Mutations in an antibody Fv directed at a Parabacteroides HU protein

The target is an HU family DNA-binding protein from Parabacteroides. Its site consists largely of strands and adjoining loops, with a few helical residues, and mixes charged side chains with aromatic and aliphatic ones.

Target sequence: MTKTELVQRIAEDTGQKATQVKRTVEALLGIVSDTLNEGSEIRFHNFGALHPWIQIERMARNPKTGVAVKIPRRVSVKFRPGTKLLKVLNK

Starting Fv: VH: EVQLVESGGGLVQPGGSLRLSCAASEFTVDDYFMSWVRQAPGKGLEWVSVIQLMGKTKYADSVKGRFTISRDNSKNTLYLQMNSLRAEDTGVYYCAREYPFYLDYWGQGTLVTVSS VL: DIQMTQSPSSLSASVGDRVTITCQASQDTDDYPNWYQQKPGKAPKLLIFDADNLRTGVPSRFSASGSGTDFTFTISSLQPEDIATYYCHQSDSYAFTFGQGTRLEIK

Backbone model:
């Protein structure tokens, strides 16, 4: 499912206009991105949480060439599913 | 092995200040959320503060405006600056590493006594 | 703030007994609480995180369960080394909060 399909489905389910739903979804994603960029978490009650985490600097090998490559320290994101979501997925 | 060692506790009068330190080994303090948790004598655990990635901080209501959490990556050390100390701030102060959202490693604690 | 009400406050049991400690959240949470063990004069240690995951090296006699606002920590067969105070910890939101603790002793 793409963002466009999700927006359309939300508009159908709620009776709202697709253009309004699109603005709201884009605002949500922007706020989630800004929150994670600040190094903080965002929690969706009864669904799960997104939080930043650090992939530490390390040395690895390029799997095609075998040459040593420095993997720089990076900020990444993890999703932690909530118990209610896990119950839905494992009835 | 991950280790956390607190220091800087002691006896202080009400209204006084202390700075606690927590030296970390085997990991970088900037790479984790880091927390302070305190325990009054004979009482339970009370979360005090967290410093998150990029330096965002949160505080328990009981310490907001009086305590400041910080860290120094060059020394790999977490700090808690405690100002305007009150008798109810008396306790053992633990630093703890947070892997969101649980405290996986704890220091041994440092005692703060606020008494006249 | 989410408050955690832990019971009992103290408990005395015999070696081999099944021990049950309960923790009640003041509102629904997304996650089960984490559980910590604190031996006298020592720092707390994480036993159970992320609902029912045992930390590496924690014996299988420790478990946790629950639903809604009611959560249970269980020692299936009490051992002498399990003498400690146990805390539940809600991490669903900041400020984090802990239960009042349950002091466990051997009869």
């Amino acid at each position: 499912m793409t963002k466009t399909e999700l927006v359309q489905r939300i508009a159908e389910d709620t009776g709202q206009k697709a253009t309004q739903v699109k603005r709201t979804v884009e605002a949500l994603l922007g706020i989630v991105s800004d929150t994670l960029n600040e190094g903080s978490e965002i929690r969706f009650h009864n669904f799960g949480a997104l939080h930043p985490w650090i992939q530490i600097e390390r040395m690895a090998r390029n799997p095609k060439t075998g040459v040593a490559v420095k993997i720089p320290r990076r900020v990444s994101v993890k999703f932690r599913p909530g118990t209610k979501l896990l119950k839905v997925l494992n009835k | 092995e991950v280790q956390l060692v607190e220091s800087g506790g002691g006896l202080v009068q009400p209204g006084g200040s202390l700075r606690l330190s927590c030296a970390a080994s085997e990991f970088t303090v900037d790479d984790y959320f880091m927390s302070w948790v305190r325990q009054a004598p004979g009482k339970g655990l009370e979360w005090v503060s967290v410093i998150q990635l990029m330096g965002k901080t949160k505080y328990a209501d009981s310490v907001k405006g009086r305590f400041t959490i910080s860290r120094d990556n060059s020394k790999n050390t977490l700090y808690l600056q405690m100002n305007s100390l009150r008798a109810e701030d008396t306790g053992v102060y633990y630093c703890a590493r947070e892997y969101p959202f649980y405290l996986d490693y704890w220091g041994q604690g440092t005692l703060v006594t606020v008494s006249s | 703030d989410i408050q955690m009400t832990q019971s009992p406050s103290s408990l005395s049991a015999s070696v081999g007994d099944r021990v049950t400690i309960t923790c009640q959240a003041s509102q629904d949470t997304d996650d089960y609480p984490n559980w910590y063990q604190q031996k006298p004069g020592k720092a707390p240690k994480l036993l159970i995180f992320d609902a029912d995951n045992l930390r590496t090296g924690v014996p299988s006699r420790f478990s946790a369960s629950g639903s809604g606002t009611d959560f249970t920590f269980t020692i299936s067969s009490l051992q002498p080394e399990d003498i400690a105070t146990y805390y539940c910890h809600q991490s669903d939101s900041y400020a984090f909060t802990f239960g009042q603790g349950t002091r466990l002793e051997i009869k």

Residues are numbered sequentially along each chain, not by an antibody scheme, and binder residues are labelled heavy or light. Every structure and every verdict on binding comes from computation, not measurement.

In the starting model, heavy CDR-H2 lies against target Glu38 to Glu41, and heavy CDR-H3 sits over target His51. The light chain meets target Arg43, His45, Arg80 and Thr83. Each design is compared with the parent sequence, meaning the best one so far.

After heavy P100F, the predicted affinity for the target is higher. The CDR-H3 proline rests only on target His51, whereas phenylalanine also reaches Trp53 and Lys78, and its backbone hydrogen-bonds to Arg80. The broader packing probably outweighs the polar contacts lost elsewhere, including a salt bridge from heavy Lys58 to target Glu41. This design becomes the parent sequence.

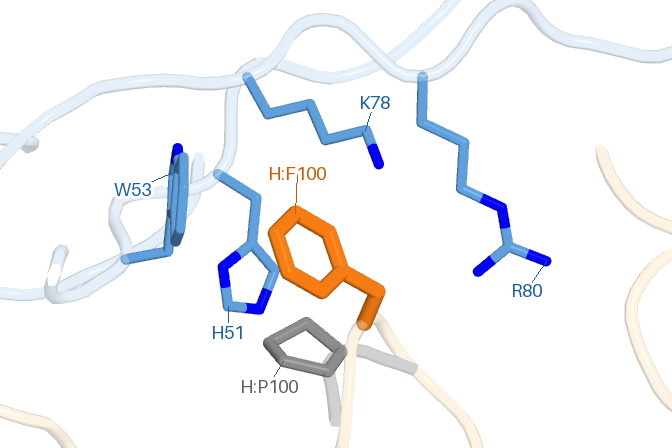
Heavy P100F, with the old side chain in gray, the new one in orange and target His51, Trp53, Lys78 and Arg80 in blue. These views use one predicted model apiece and draw its polar contacts as dashes; the discussion ignores those that don't recur across predictions.

Summed up briefly, heavy F101D + light D31Q + light S91Q is predicted to be far worse. In the parent sequence, heavy Phe101 lies across target Glu41, Arg43, Ala49, His51 and Arg80, while light Asp31 and Ser91 both engage target Arg43. The variant cannot be placed reliably. Exchanging a central ring for a small charged group is a plausible cause, although the mutations are not separated.

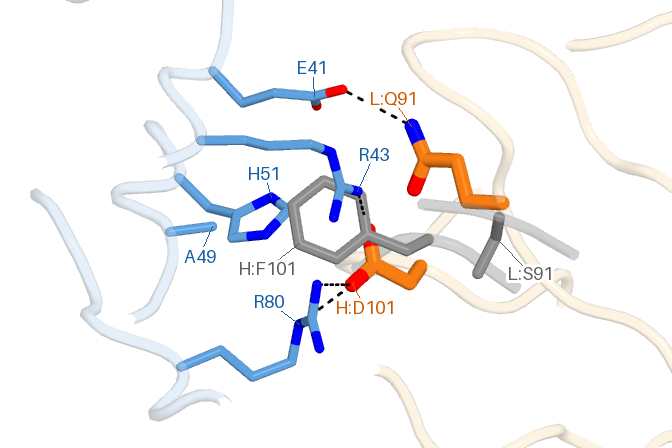
Heavy F101D and light S91Q with target Glu41, Arg43, Ala49, His51 and Arg80.

Once heavy M54T is in place, the Fv is expected to bind much more loosely. The CDR-H2 methionine lies against target Glu38 and Gly39, and with threonine no dependable binding mode emerges. A short, branched, polar side chain may be unable to cover this surface at the end of a helix.

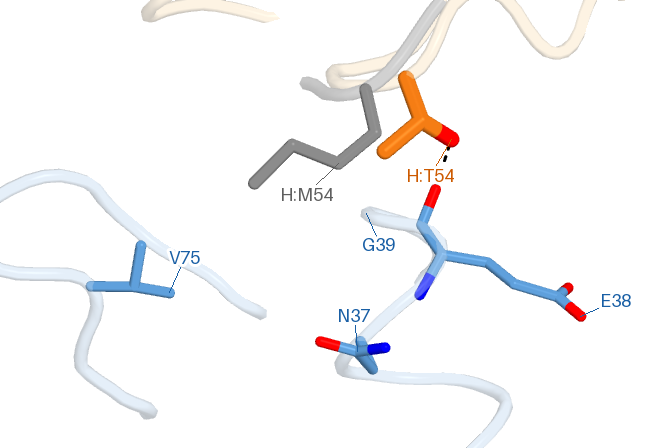
Heavy M54T beside target Asn37, Glu38, Gly39 and Val75.

Assessed for binding, the heavy F33Y design is predicted to hold the target more strongly than the parent sequence. Phenylalanine at this CDR-H1 position touches target Gly39, His51 and Pro52. Tyrosine stays against His51 and hydrogen-bonds to Glu41 and to the backbone of Gly39 and Glu41. Its hydroxyl appears to satisfy polar groups that a bare ring cannot, and the mutation is carried forward.

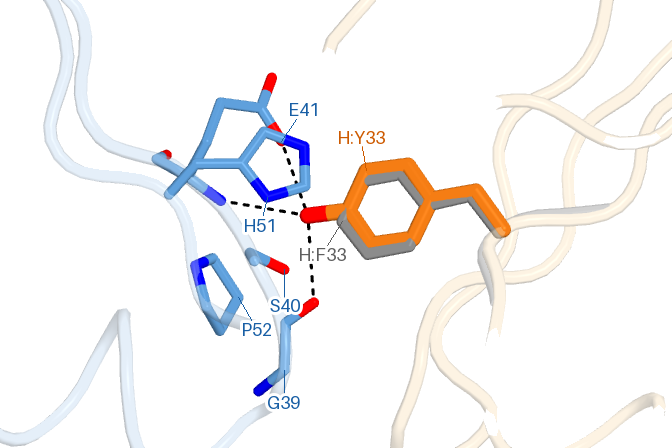
Heavy F33Y with target Gly39, Ser40, Glu41, His51 and Pro52.

If heavy M54F goes ahead, the parent sequence is roughly matched in predicted binding. The ring keeps methionine's contacts with target Glu38 and Gly39 and extends to Asn37 and Val75. Another large nonpolar residue thus seems acceptable, but the wider contact brings no clear gain, and the parent sequence keeps methionine.

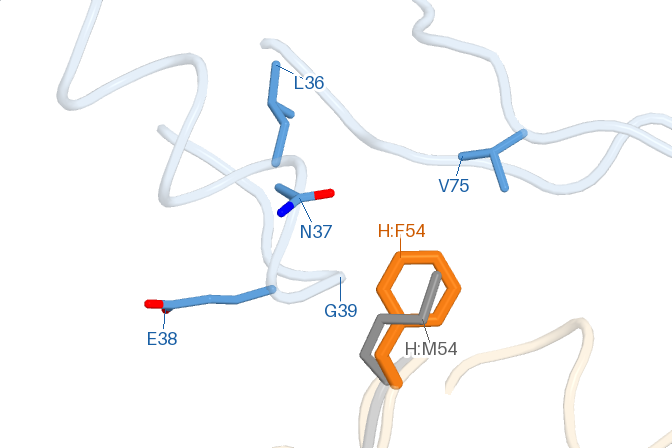
Heavy M54F beside target Leu36 to Gly39 and Val75.

After heavy F100P + heavy F101R + light D92Q, the computed affinity is far lower. Both CDR-H3 rings over target His51 are removed, along with the light aspartate whose backbone bonds to target Arg43, and no credible complex results. Proline is already the poorer choice at heavy position 100, and the new arginine may also be repelled by target Arg43 and Arg80.

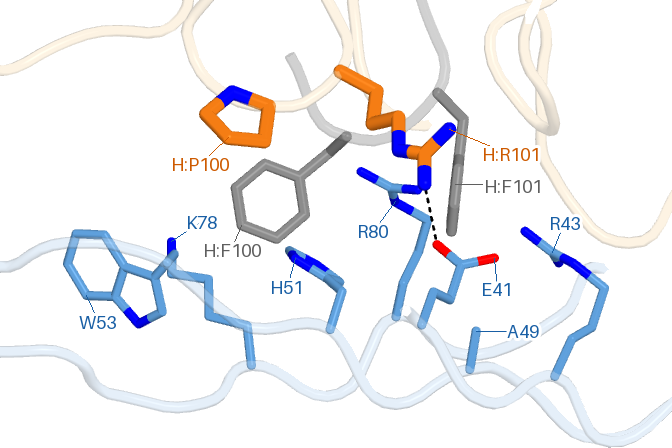
Heavy F100P and F101R with target Glu41, Arg43, His51, Trp53, Lys78 and Arg80.

In a word, the prediction for heavy M54F + light T29V + light F96Y is better. Heavy Phe54 again adds target Asn37 and Val75, and light Val29, like the threonine before it, only grazes target His45. Light Tyr96 in CDR-L3 turns a marginal contact with target Arg43 into a hydrogen bond, while light Asp30 gains packing against target Asn46. Because heavy M54F alone is neutral, the light mutations probably contribute, most plausibly through the new hydroxyl. All three enter the parent sequence.

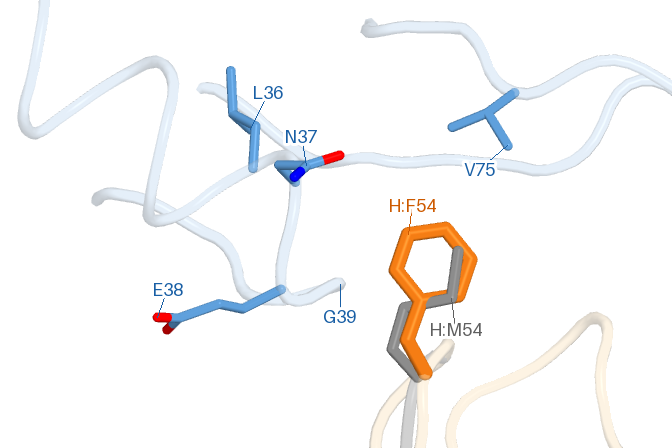
Heavy M54F with target Leu36, Asn37, Glu38, Gly39 and Val75.

Once heavy D30E + heavy F100P + light Y96P is introduced, modelled binding is much looser. Heavy Glu30 stays at the fringe of target Arg73, as aspartate does. Heavy Pro100 keeps target His51 but gives up Trp53 and Lys78, and light Pro96 loses the bond to target Arg43. Heavy Tyr33 and Gln52 also lose contacts, suggesting that the disturbance spreads beyond the mutated positions.

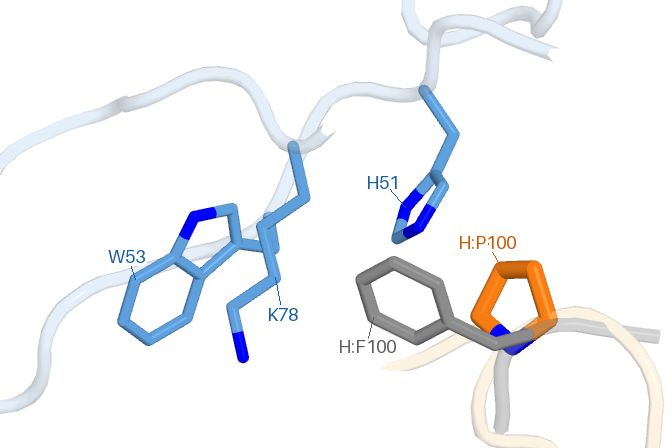
Heavy F100P with target His51, Trp53 and Lys78.

When binding is assessed for heavy K56R + light D30M, the design is predicted to bind less strongly than the parent sequence. Heavy Arg56 preserves the salt bridge to target Glu38 and adds a hydrogen bond to Ser40. In CDR-L1, methionine trades aspartate's packing and hydrogen bond at target Asn46 for contacts with His45 and Thr83. That polar anchor may be the greater loss, but neither mutation is tested alone.

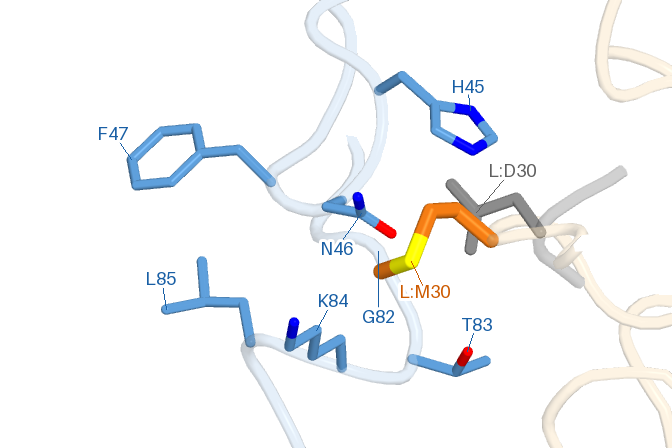
Light D30M near target His45 to Phe47 and Gly82 to Leu85.

If light Y32Q is made, the design is expected to bind about as well as the parent sequence. Tyrosine leans on target Arg80, whereas glutamine scarcely reaches it. This packing seems to add little, perhaps because heavy Phe101 and light Asp50 also engage that arginine. The parent sequence is unchanged.

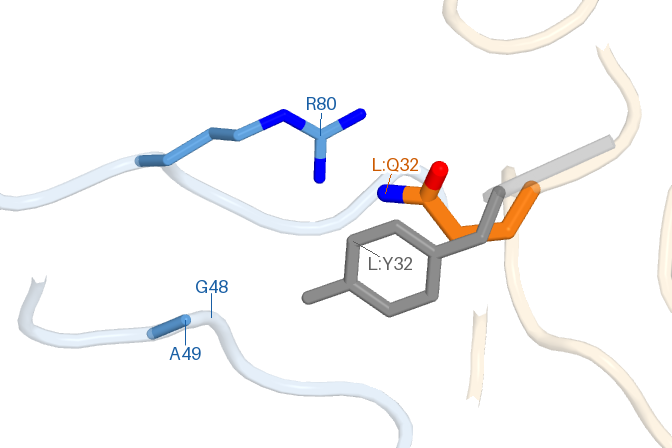
Light Y32Q with target Gly48, Ala49 and Arg80.

After heavy Y33N + light D50E + light D92L, predicted affinity falls steeply, and the Fv has no well-defined placement. Asparagine is probably too short to reproduce the bonds from heavy Tyr33 to target Gly39 and Glu41. Glutamate keeps the charge of light Asp50 but may shift its salt bridge with target Arg80, and leucine lacks the group through which light Asp92 bonds to target His45. Their separate effects are unresolved.

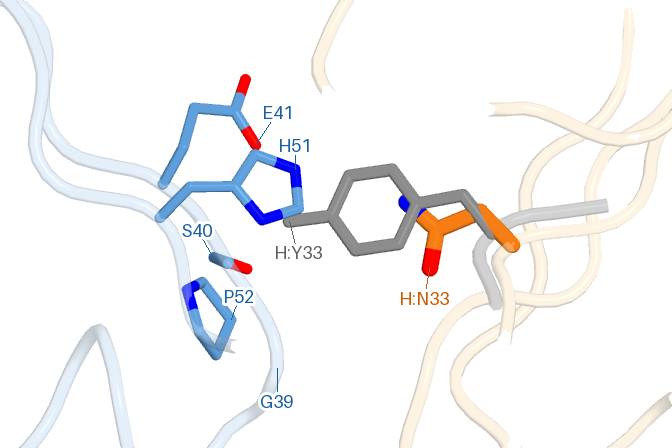
Heavy Y33N with target Gly39, Ser40, Glu41, His51 and Pro52.

Put briefly, the computed verdict on heavy F54K + heavy F101I + light D92V is far worse. Heavy Lys54 bonds to the backbone of target Asn37 but leaves Gly39 and Val75. Heavy Ile101 retains only target Arg80 from the broad patch that phenylalanine covers. Light Val92 keeps its backbone bond to target Arg43 but loses His45. The shrunken packing suggests that nonpolar character alone cannot replace a flat ring, though all three mutations may contribute.

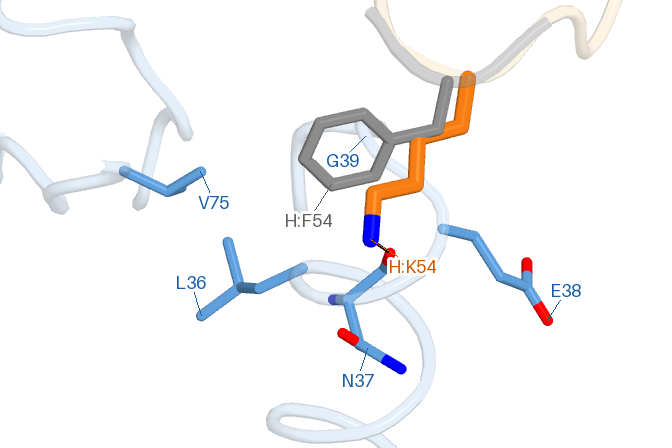
Heavy F54K beside target Leu36 to Gly39 and Val75.

Once heavy L53Y is made, the Fv is predicted to bind more loosely. The CDR-H2 leucine fits against target Gly39, Pro52 and Ile54. Tyrosine keeps these, reaches His51 and hydrogen-bonds to the Pro52 backbone, so the contacts do not explain the decline. The larger ring may carry a cost in strain or desolvation.

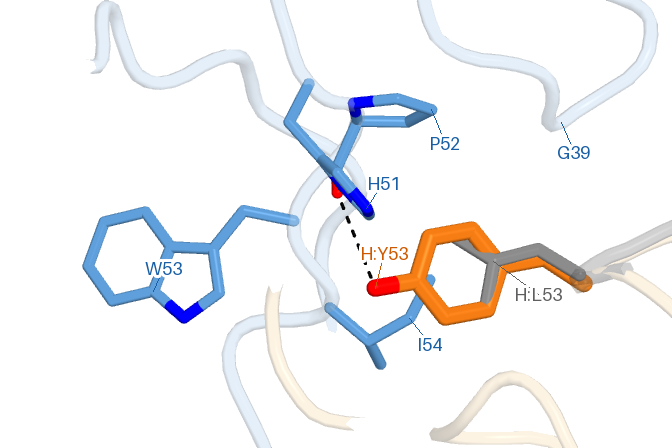
Heavy L53Y with target Gly39 and His51 to Ile54.

Assessed against the target, heavy Y99N + heavy F101N + light Y96I is expected to bind far less strongly than the parent sequence. No trustworthy arrangement of the complex is obtained. Heavy Tyr99 only brushes target Lys78, so the likelier causes are removal of the heavy Phe101 ring and of the light Tyr96 hydrogen bond to target Arg43.

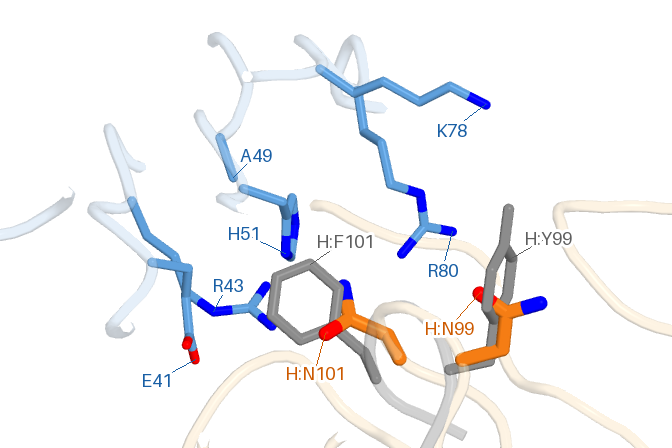
Heavy Y99N and F101N with target Glu41, Arg43, Ala49, His51, Lys78 and Arg80.

If heavy D31V + light Y94H goes ahead, the parent sequence remains the better predicted binder. Heavy Val31 still touches target Ile54 but cannot form aspartate's salt bridge with Arg73, and light His94 loses faint contacts with target Glu41 and Arg43. New salt bridges, from heavy Asp30 to target Arg73 and from light Asp92 to target Arg43, apparently fail to offset these and other losses.

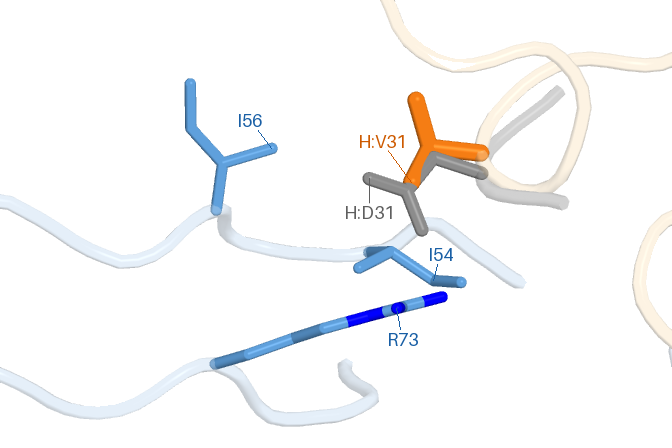
Heavy D31V with target Ile54, Ile56 and Arg73.

After heavy D30R + light N53K, the predicted affinity is higher. Heavy Asp30 hardly meets target Arg73, whereas arginine lies against it despite their like charges. Light position 53 makes no persistent contact before or after, and light Asp50 loses its packing on target Arg80 while keeping the salt bridge. Arginines can stack, but the contacts do not clearly account for the gain, and neither mutation can be credited alone. Both are kept.

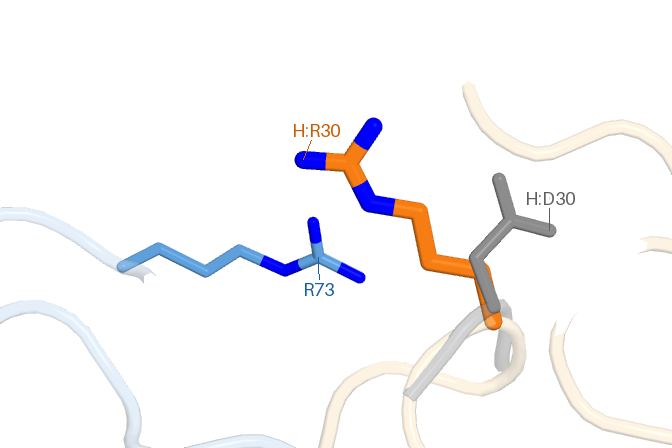
Heavy D30R beside target Arg73.

This last design is the best overall, carrying heavy D30R + F33Y + M54F + P100F and light T29V + N53K + F96Y. It is predicted to bind far better than the starting Fv, with moderate confidence in the modelled interface.

Final Fv: VH: EVQLVESGGGLVQPGGSLRLSCAASEFTVRDYYMSWVRQAPGKGLEWVSVIQLFGKTKYADSVKGRFTISRDNSKNTLYLQMNSLRAEDTGVYYCAREYFFYLDYWGQGTLVTVSS VL: DIQMTQSPSSLSASVGDRVTITCQASQDVDDYPNWYQQKPGKAPKLLIFDADKLRTGVPSRFSASGSGTDFTFTISSLQPEDIATYYCHQSDSYAYTFGQGTRLEIK

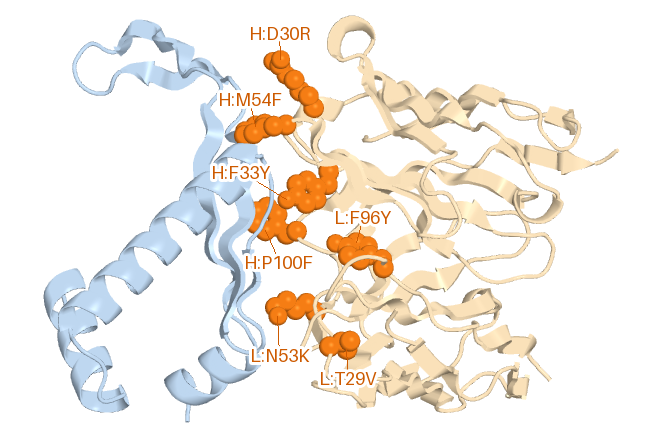
The final complex, with the target in pale blue, the binder in pale orange and side chains that differ from the start as orange spheres.

The predictions favor an aromatic center, with phenylalanines at heavy positions 100 and 101 covering the target strands around Ala49, His51 and Trp53. Beside it they favor tyrosines that can hydrogen-bond, at heavy position 33 toward target Gly39 and Glu41 and, less certainly, at light position 96 toward target Arg43. Heavy position 54 suits a large nonpolar residue, either methionine or phenylalanine, and heavy position 53 suits leucine over tyrosine.

Around the rim, the favored design pairs heavy Asp31 with target Arg73, heavy Lys56 with target Glu38, and light Asp31 and Asp50 with target Arg80. Light Asp30 and Asp92 hold the loop at target His45 and Asn46. Light position 32 tolerates glutamine, and basic residues at heavy position 30 and light position 53 are supported only as a pair. The predictions argue against threonine at heavy position 54 and proline at heavy position 100. On the evidence of combined mutations, they also disfavor replacing heavy Phe101 or making the contacting aspartates nonpolar. Additional contacts do not by themselves ensure tighter predicted binding.